# A minibinder against a phage tail protein

The target is a Hyphomicrobiales phage tail protein, possibly a single domain of it: MATKLVAQPLDDILARYGSALEGLGKGKATRVMGRALNYEGQRAFVQVKRALRKQTSIPTAMINRGTKTVKASTKAGGALQFAIVGTGRPLPLKVFGPRQFGAGTKATVWGRRQLFPGAFMGPRPGEIAPRLGGQVFHRDGKSRLPIEMLYGPGIANELVKDESAQSFYEALPRILDRVGKEIATVLRGF

The starting binder has 86 residues: SEVRKKVKEFLESKDVKKVVKEMNELKAMKKSKSKKNRRKKIARKTELQLKFMELTPNLLNSLASLGPTADELEPFTKAIEDFFKN

Structure prediction before any mutation:
Amino acid sequence: MATKLVAQPLDDILARYGSALEGLGKGKATRVMGRALNYEGQRAFVQVKRALRKQTSIPTAMINRGTKTVKASTKAGGALQFAIVGTGRPLPLKVFGPRQFGAGTKATVWGRRQLFPGAFMGPRPGEIAPRLGGQVFHRDGKSRLPIEMLYGPGIANELVKDESAQSFYEALPRILDRVGKEIATVLRGF
Amino acid sequence: SEVRKKVKEFLESKDVKKVVKEMNELKAMKKSKSKKNRRKKIARKTELQLKFMELTPNLLNSLASLGPTADELEPFTKAIEDFFKN
């Protein structure tokens, strides 16, 4: 399962910038836009990962493994978009530091330490069930069976929601601000 | 030089002066506490950035055959840098 956040320039405006900059040298428009996208996109990626960590309580190591950037090309004919890609299905509650108590199991999920009433960790003392190795379960209803494994957030679903997504979209205007600096760099190289 | 002349004429043109004035007025506005108003300011800033850059193709195309140097372009370069920075 994978989702993405994408930043790309407005098509009509880029065509006009591209035409103007190509008059001064082949490939200048793509360089300007690619550099601006990648510079501000990487800064946004740092903020998105921080927001995702706070939003979900997913361990940082898993966020780092489950997220990556796809950089814009700075060469003519390449893709002029920056993306943050998130992968991973909902993680089992086991990941979130569960501890069993008499009333249930506590875990740090969704940014807070909370009790899951009636939830229990397996295997229990005196049970031989190695396939249950530290997972968190709940019985649906009053019956002993069936038991269901509890899950928390997943990177793919959460990347495109809430503060994670907001951090990305709030960074987009900085890309245009950066365009000015990248144009100035090109012009000062003449 | 012809490059310096064309750059000066561009920067002194009615259309460029108007867009620069509007951007300076926008940047001078007090910061709003409303999210709606802050988003409107950002949208207006983007609109002005695009308007400024829509004025540049004729200048840049006319300069291409003249072999412009970085020194000759510097007033234009600084105008872009200042326009986009704040």
């Amino acid at each position: 399962m994978a989702t993405k956040l994408v930043a790309q320039p407005l098509d009509d405006i880029l065509a006009r910038y591209g035409s103007a900059l190509e008059g001064l040298g082949k490939g200048k428009a793509t360089r300007v836009m690619g550099r601006a996208l990648n510079y501000e996109g990487q800064r946004a990626f740092v903020q998105v990962k921080r927001a995702l960590r706070k939003q979900t309580s997913i361990p940082t190591a898993m966020i780092n493994r489950g997220t990556k950037t796809v950089k814009a090309s700075t060469k003519a004919g390449g893709a002029l978009q920056f993306a943050i890609v998130g992968t991973g299905r909902p993680l089992p509650l086991k990941v979130f530091g569960p501890r069993q108590f008499g009333a249930g199991t506590k875990a740090t999920v969704w940014g807070r330490r909370q009790l899951f009433p009636g939830a229990f960790m397996g295997p229990r003392p005196g049970e031989i069930a190695p396939r249950l190795g530290g997972q968190v379960f709940h019985r649906d209803g009053k019956s002993r069976l069936p038991i269901e494994m509890l899950y928390g957030p997943g990177i793919a679903n959460e990347l495109v929601k809430d503060e994670s997504a907001q951090s990305f979209y709030e960074a987009l205007p900085r890309i245009l601000d950066r365009v000015g600096k990248e144009i100035a760099t090109v012009l000062r190289g003449f | 030089s012809e490059v310096r002349k064309k750059v000066k004429e561009f920067l002194e043109s009615k259309d460029v002066k108007k867009v620069v004035k509007e951007m300076n007025e926008l940047k001078a506005m007090k910061k709003s506490k409303s999210k709606k108003n802050r988003r409107k300011k950002i949208a207006r800033k983007t609109e002005l950035q695009l308007k400024f850059m829509e004025l540049t193709p004729n200048l840049l195309n006319s300069l291409a055959s003249l072999g412009p140097t970085a020194d000759e372009l510097e007033p234009f370069t600084k105008a872009i840098e200042d326009f986009f920075k704040n």

Binder helices 3 and 4 lie against a largely helical site. The target offers hydrophobic side chains such as Ile13, Tyr17, Leu24, Leu176 and Leu187, bordered by charged Arg16, Asp177 and Arg188. All structures and binding outcomes here are predicted, not measured. Each variant makes swaps in the parent, the best binder so far.

## The hydrophobic face

Q: Leu60 rests against target Ala20 and Leu24, and Thr77 against target Ala184, Leu187 and Arg188. What do L60F and T77D do?

A: The variant is a far poorer predicted binder, with no reliable placement on the target. Phenylalanine may crowd its spot, or aspartate may bury a charge.

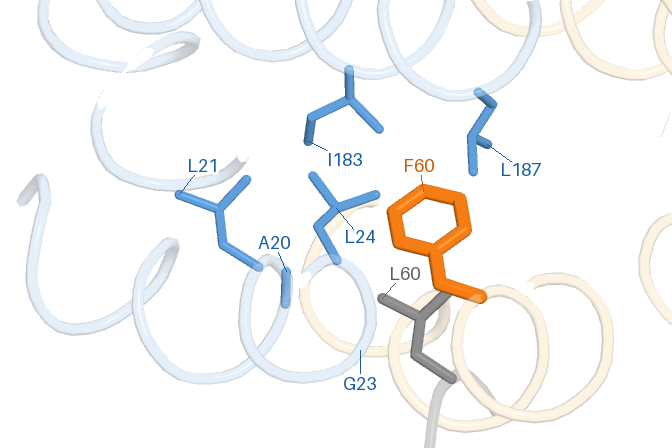
L60F near target Ala20 and Leu24, with the old side chain gray, the new orange and target residues blue. Throughout, dashed lines are the polar contacts of just the one model drawn; the text goes by what most predictions agree on, which may be fewer bonds.

Q: Arg39 has no stable partner, Met53 contacts target Tyr17 and Ile183, and Lys78 grazes target Arg188. How do R39K, M53L and K78E fare?

A: They score about level with the parent. Lys39 pairs with target Glu170, Leu53 keeps Tyr17 but loses Ile183, and Glu78 stays peripheral.

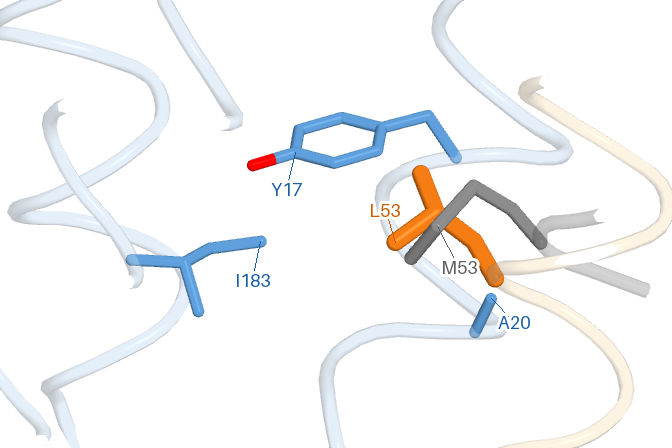
M53L beside target Tyr17, Ala20 and Ile183.

Q: Thr46 meets target Leu176, and Phe76 meets target Leu187. What follows from T46Q and F76D?

A: This variant badly underperforms in silico and finds no dependable binding position. A longer polar side chain or a charge may be costly against these leucines.

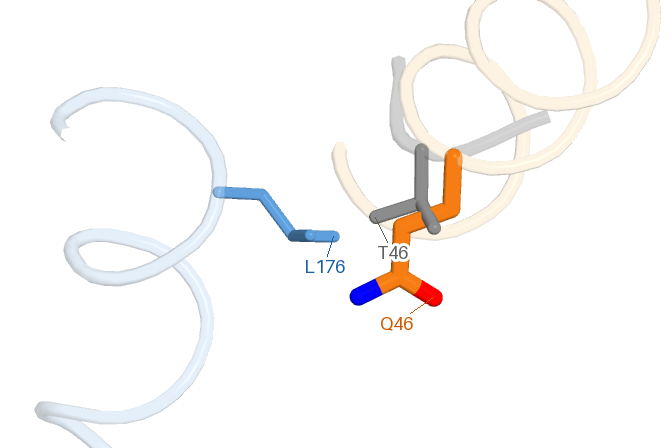
T46Q, overlaid on the parent's pose, beside target Leu176.

Q: Leu60 covers target Ala20 and Leu24, while Asn61 brushes Ala20. What about L60E with N61Q?

A: The pair is expected to be a much weaker binder, and its placement is uncertain. Position 60 may need a moderately sized hydrophobic residue, though neither swap there comes alone.

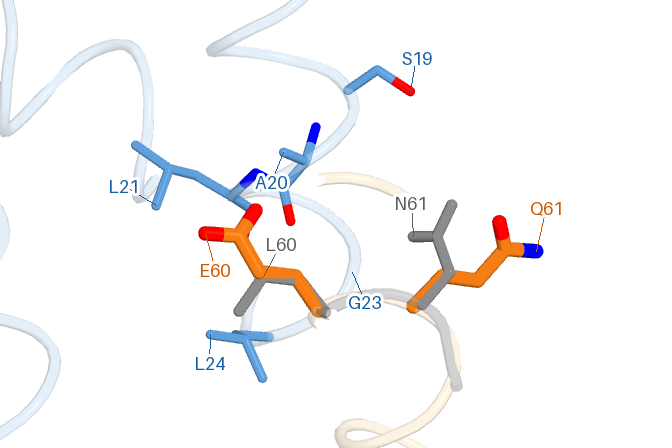
L60E and N61Q, overlaid on the parent's pose, near target Ala20 and Leu24.

Q: Ile42 touches target Pro173, and Pro57 touches target Ala20. How do I42V and P57I compare?

A: The variant is far superior by the score and becomes the parent. Val42 contacts target Glu170 and Pro173, while Ile57 reaches target Ile13, Arg16 and Tyr17. Binder Gln49 gains a hydrogen bond to Pro173's backbone. Proline disrupts helical hydrogen bonding, so removing it may help helix 3 settle, but neither swap is isolated.

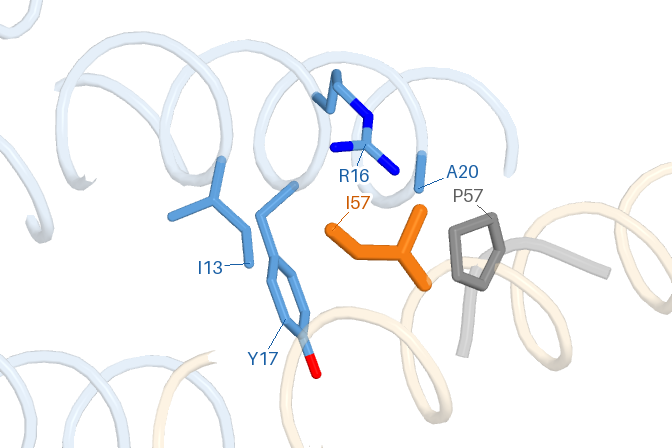
P57I, with the old binder overlaid on the new pose, near target Ile13, Arg16 and Tyr17.

## Around target Pro173 and Asp177

Q: Gln49 hydrogen-bonds to target Pro173 and Asp177, Ile80 skims target Ile183 and its surroundings, and Glu81 pairs with target Arg188. What comes of Q49I, I80M and E81R?

A: Predicted binding hardly moves. Ile49 loses the hydrogen bonds but stays against target Pro173 and Leu176. Met80 settles against target Ile183 and Ala184, perhaps offsetting the like charges of binder Arg81 and target Arg188.

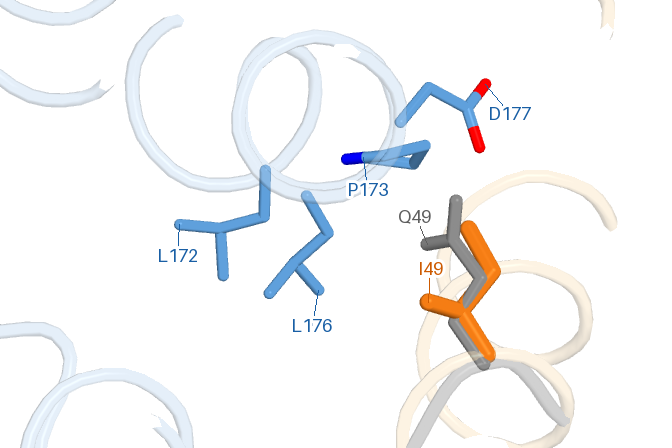
Q49I beside target Pro173, Leu176 and Asp177.

Q: Arg39 now engages target Glu163 and Gln166, Gln49 bonds to target Pro173 and Asp177, and Glu81 to target Arg188. What if R39V, Q49H and E81R are combined?

A: The variant roughly ties the parent. Val39 keeps Gln166, His49 still bonds to Asp177, and Arg81 faces a like charge. Binder Lys35 takes over the Glu163 salt bridge, possibly compensating.

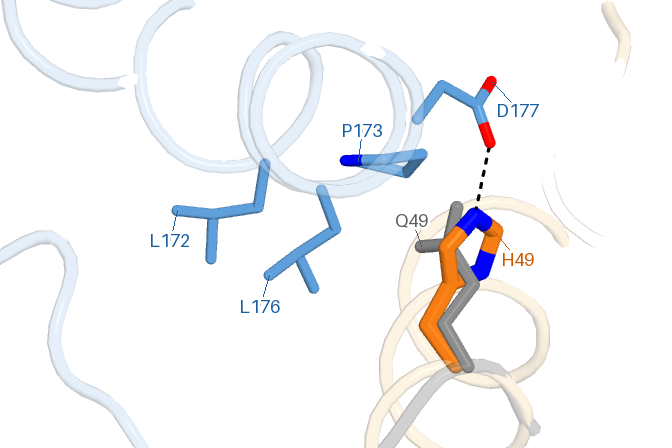
Q49H near target Pro173, Leu176 and Asp177.

## Beside target Ile13

Q: Leu50 sits against target Ile13 and Leu176, and Ala70 against target Arg188. What is the effect of L50I and A70V?

A: The score is essentially unchanged. Ile50 makes only light contact, while Val70 keeps Arg188. A snug fit at 50 seems optional.

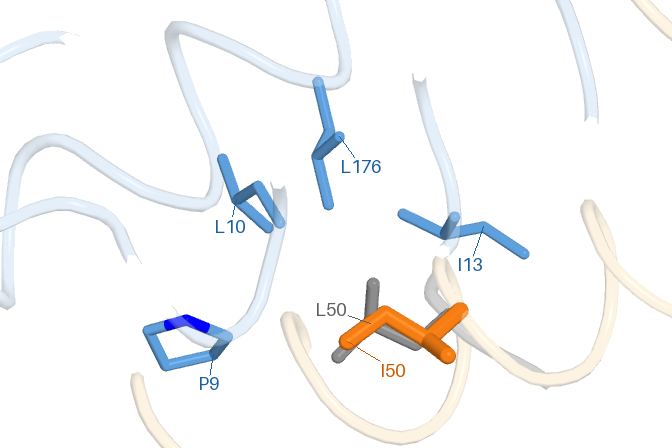
L50I near target Leu10, Ile13 and Leu176.

Q: Leu50 contacts target Ile13 and Leu176, while Leu73 just reaches target Leu187. How about L50V and L73V?

A: The variant performs comparably in silico. The shorter Val50 only grazes its partners and Val73 has no lasting contact, suggesting that neither leucine is critical.

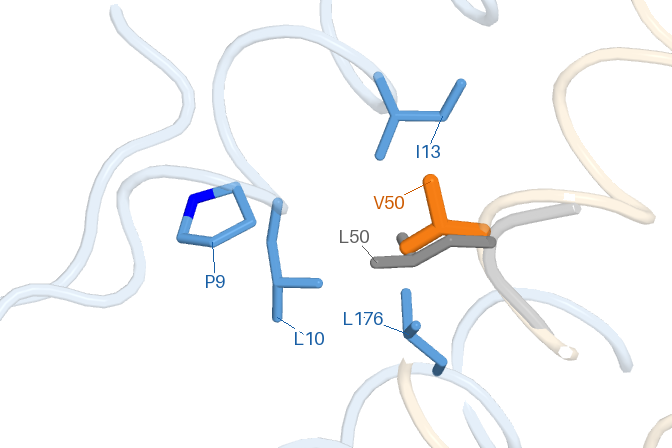
L50V near target Ile13 and Leu176.

## Helix 4 and the rim

Q: Lys78 brushes target Arg188, and Glu81 forms a salt bridge with it. What do K78L and E81R bring?

A: Predicted binding stays similar. Leu78 has no steady partner, Arg81 skims target Ala184, and binder Glu74 also loses its bridge to Arg188. These bridges may contribute little because water competes for them.

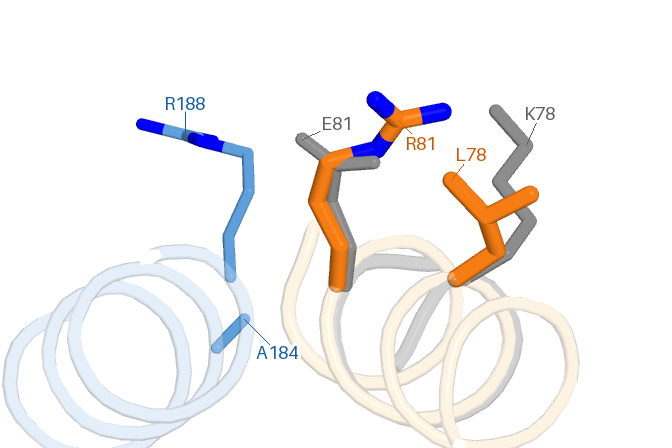
E81R and K78L near target Ala184 and Arg188.

Q: Asn61 lightly touches target Ala20, and Phe76 leans on target Leu187. Where do N61V and F76N land?

A: They are inferior by the score. Val61 keeps the light contact, but Asn76 loses Leu187. As with the earlier aspartate, losing the hydrophobic ring is a plausible cause, though a second swap again clouds the matter.

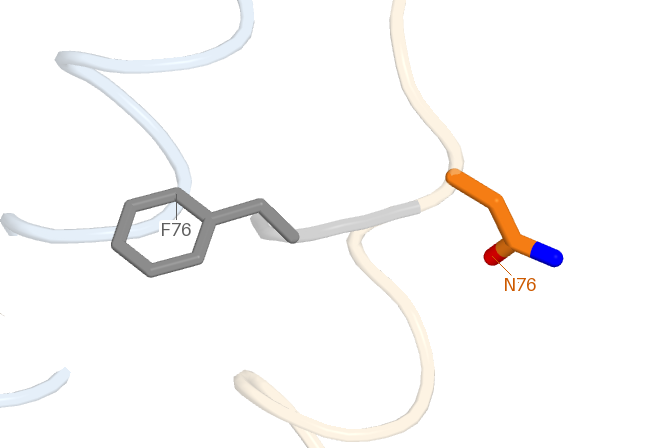
F76N, with the old binder overlaid on the new pose and no target residue close enough to draw.

Q: Arg39 engages target Glu163 and Gln166, Ala64 grazes target Gly23 and Leu24, and Pro68 contacts Leu24. What happens with R39Q, A64L and P68F?

A: The variant about matches the parent in silico. Gln39 keeps only Gln166, Leu64 contacts target Ala20 and Leu24, and Phe68 adds target Phe190. The contacts do not explain why this extra packing brings no gain.

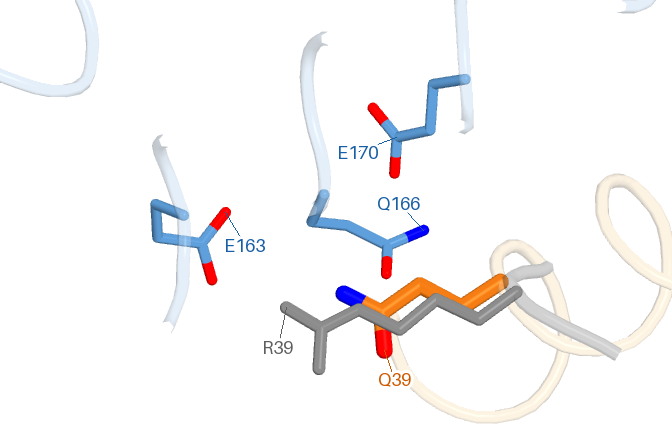
R39Q near target Glu163, Gln166 and Glu170.

## Along binder helix 3

Q: Leu50 meets target Ile13 and Leu176, and Ile57 meets target Ile13, Arg16 and Tyr17. What do L50Q and I57Q change?

A: Expected binding is much the same. Gln50 retains Ile13, and Gln57 retains Arg16 and Tyr17. Position 57 evidently tolerates a polar residue, which fits the idea that losing proline matters more than gaining isoleucine.

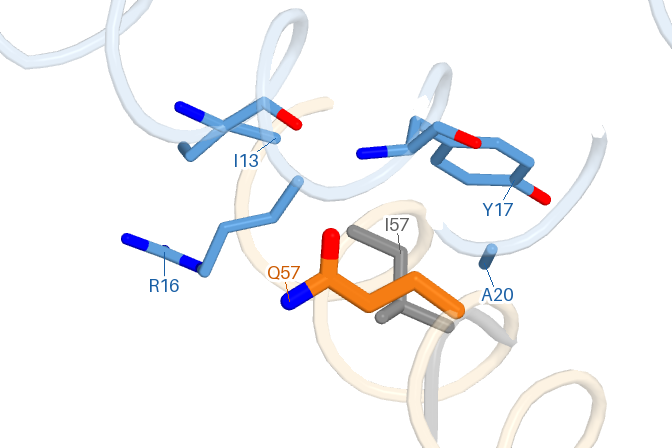
I57Q beside target Ile13, Arg16 and Tyr17.

Q: Arg39 engages target Glu163 and Gln166, Gln49 bonds to target Pro173 and Asp177, and Lys78 skims target Arg188. How do R39N, Q49H and K78R perform?

A: They score on a par with the parent. Asn39 hydrogen-bonds to Gln166, His49 to Asp177, and Arg78 remains marginal. These positions appear to accept varied polar side chains.

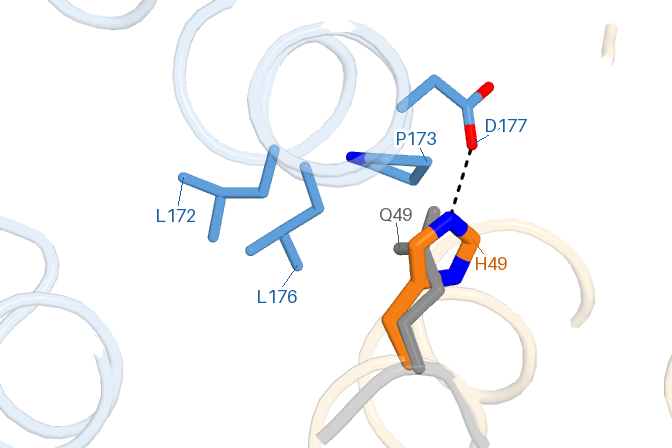
Q49H beside target Pro173, Leu176 and Asp177.

Q: Lys45 contacts target Pro173 and pairs with target Asp177, Leu50 meets target Ile13 and Leu176, and Ala70 touches target Arg188. What results from K45V, L50M and A70D?

A: The variant is a better predicted binder, and all three swaps are kept. Val45 keeps Pro173 without the salt bridge, Met50 additionally reaches target Leu10, and Asp70 pairs with target Lys26. Methionine's flexible reach or the new charge pair may help, but their shares are unknown.

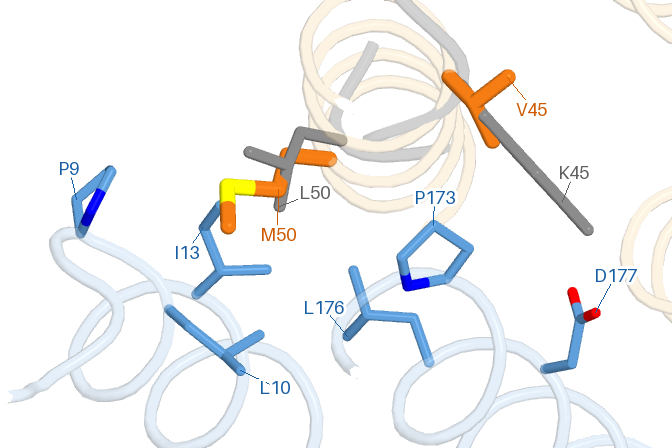
L50M and K45V near target Leu10, Ile13, Pro173 and Leu176.

## What the target wants

The best design carries I42V, K45V, L50M, P57I and A70D, and far outperforms the start in silico: SEVRKKVKEFLESKDVKKVVKEMNELKAMKKSKSKKNRRKKVARVTELQMKFMELTINLLNSLASLGPTDDELEPFTKAIEDFFKN

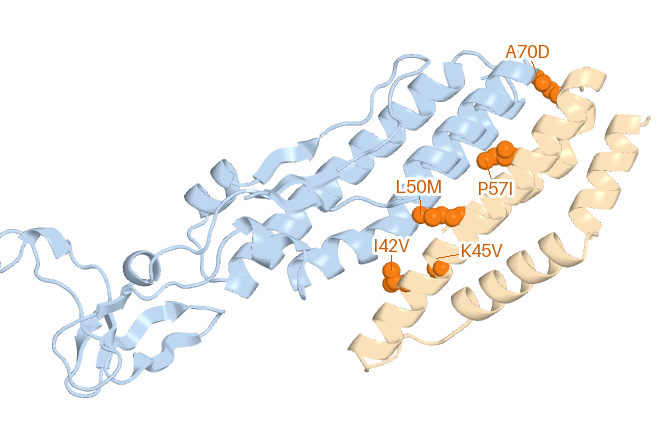
The final complex, with the target pale blue, the binder pale orange and changed side chains as orange spheres.

The predictions favor a proline-free helix 3 laying Met50, Met53 and Ile57 over the target's Ile13 and Tyr17 patch, with valines at 42 and 45 against target Pro173. Position 50 accepts several side chains, and 57 accepts glutamine. An acidic residue at 70 complements target Lys26, while binder positions 39, 49, 78 and 81 are permissive.

The predictions also favor retaining the binder's Leu60 over target Ala20 and Leu24, Phe76 against target Leu187, and the compact Thr46 and Thr77. The swaps to avoid, each seen only with another, are an aromatic or acid at 60, a small polar or acidic residue at 76, glutamine at 46 and aspartate at 77.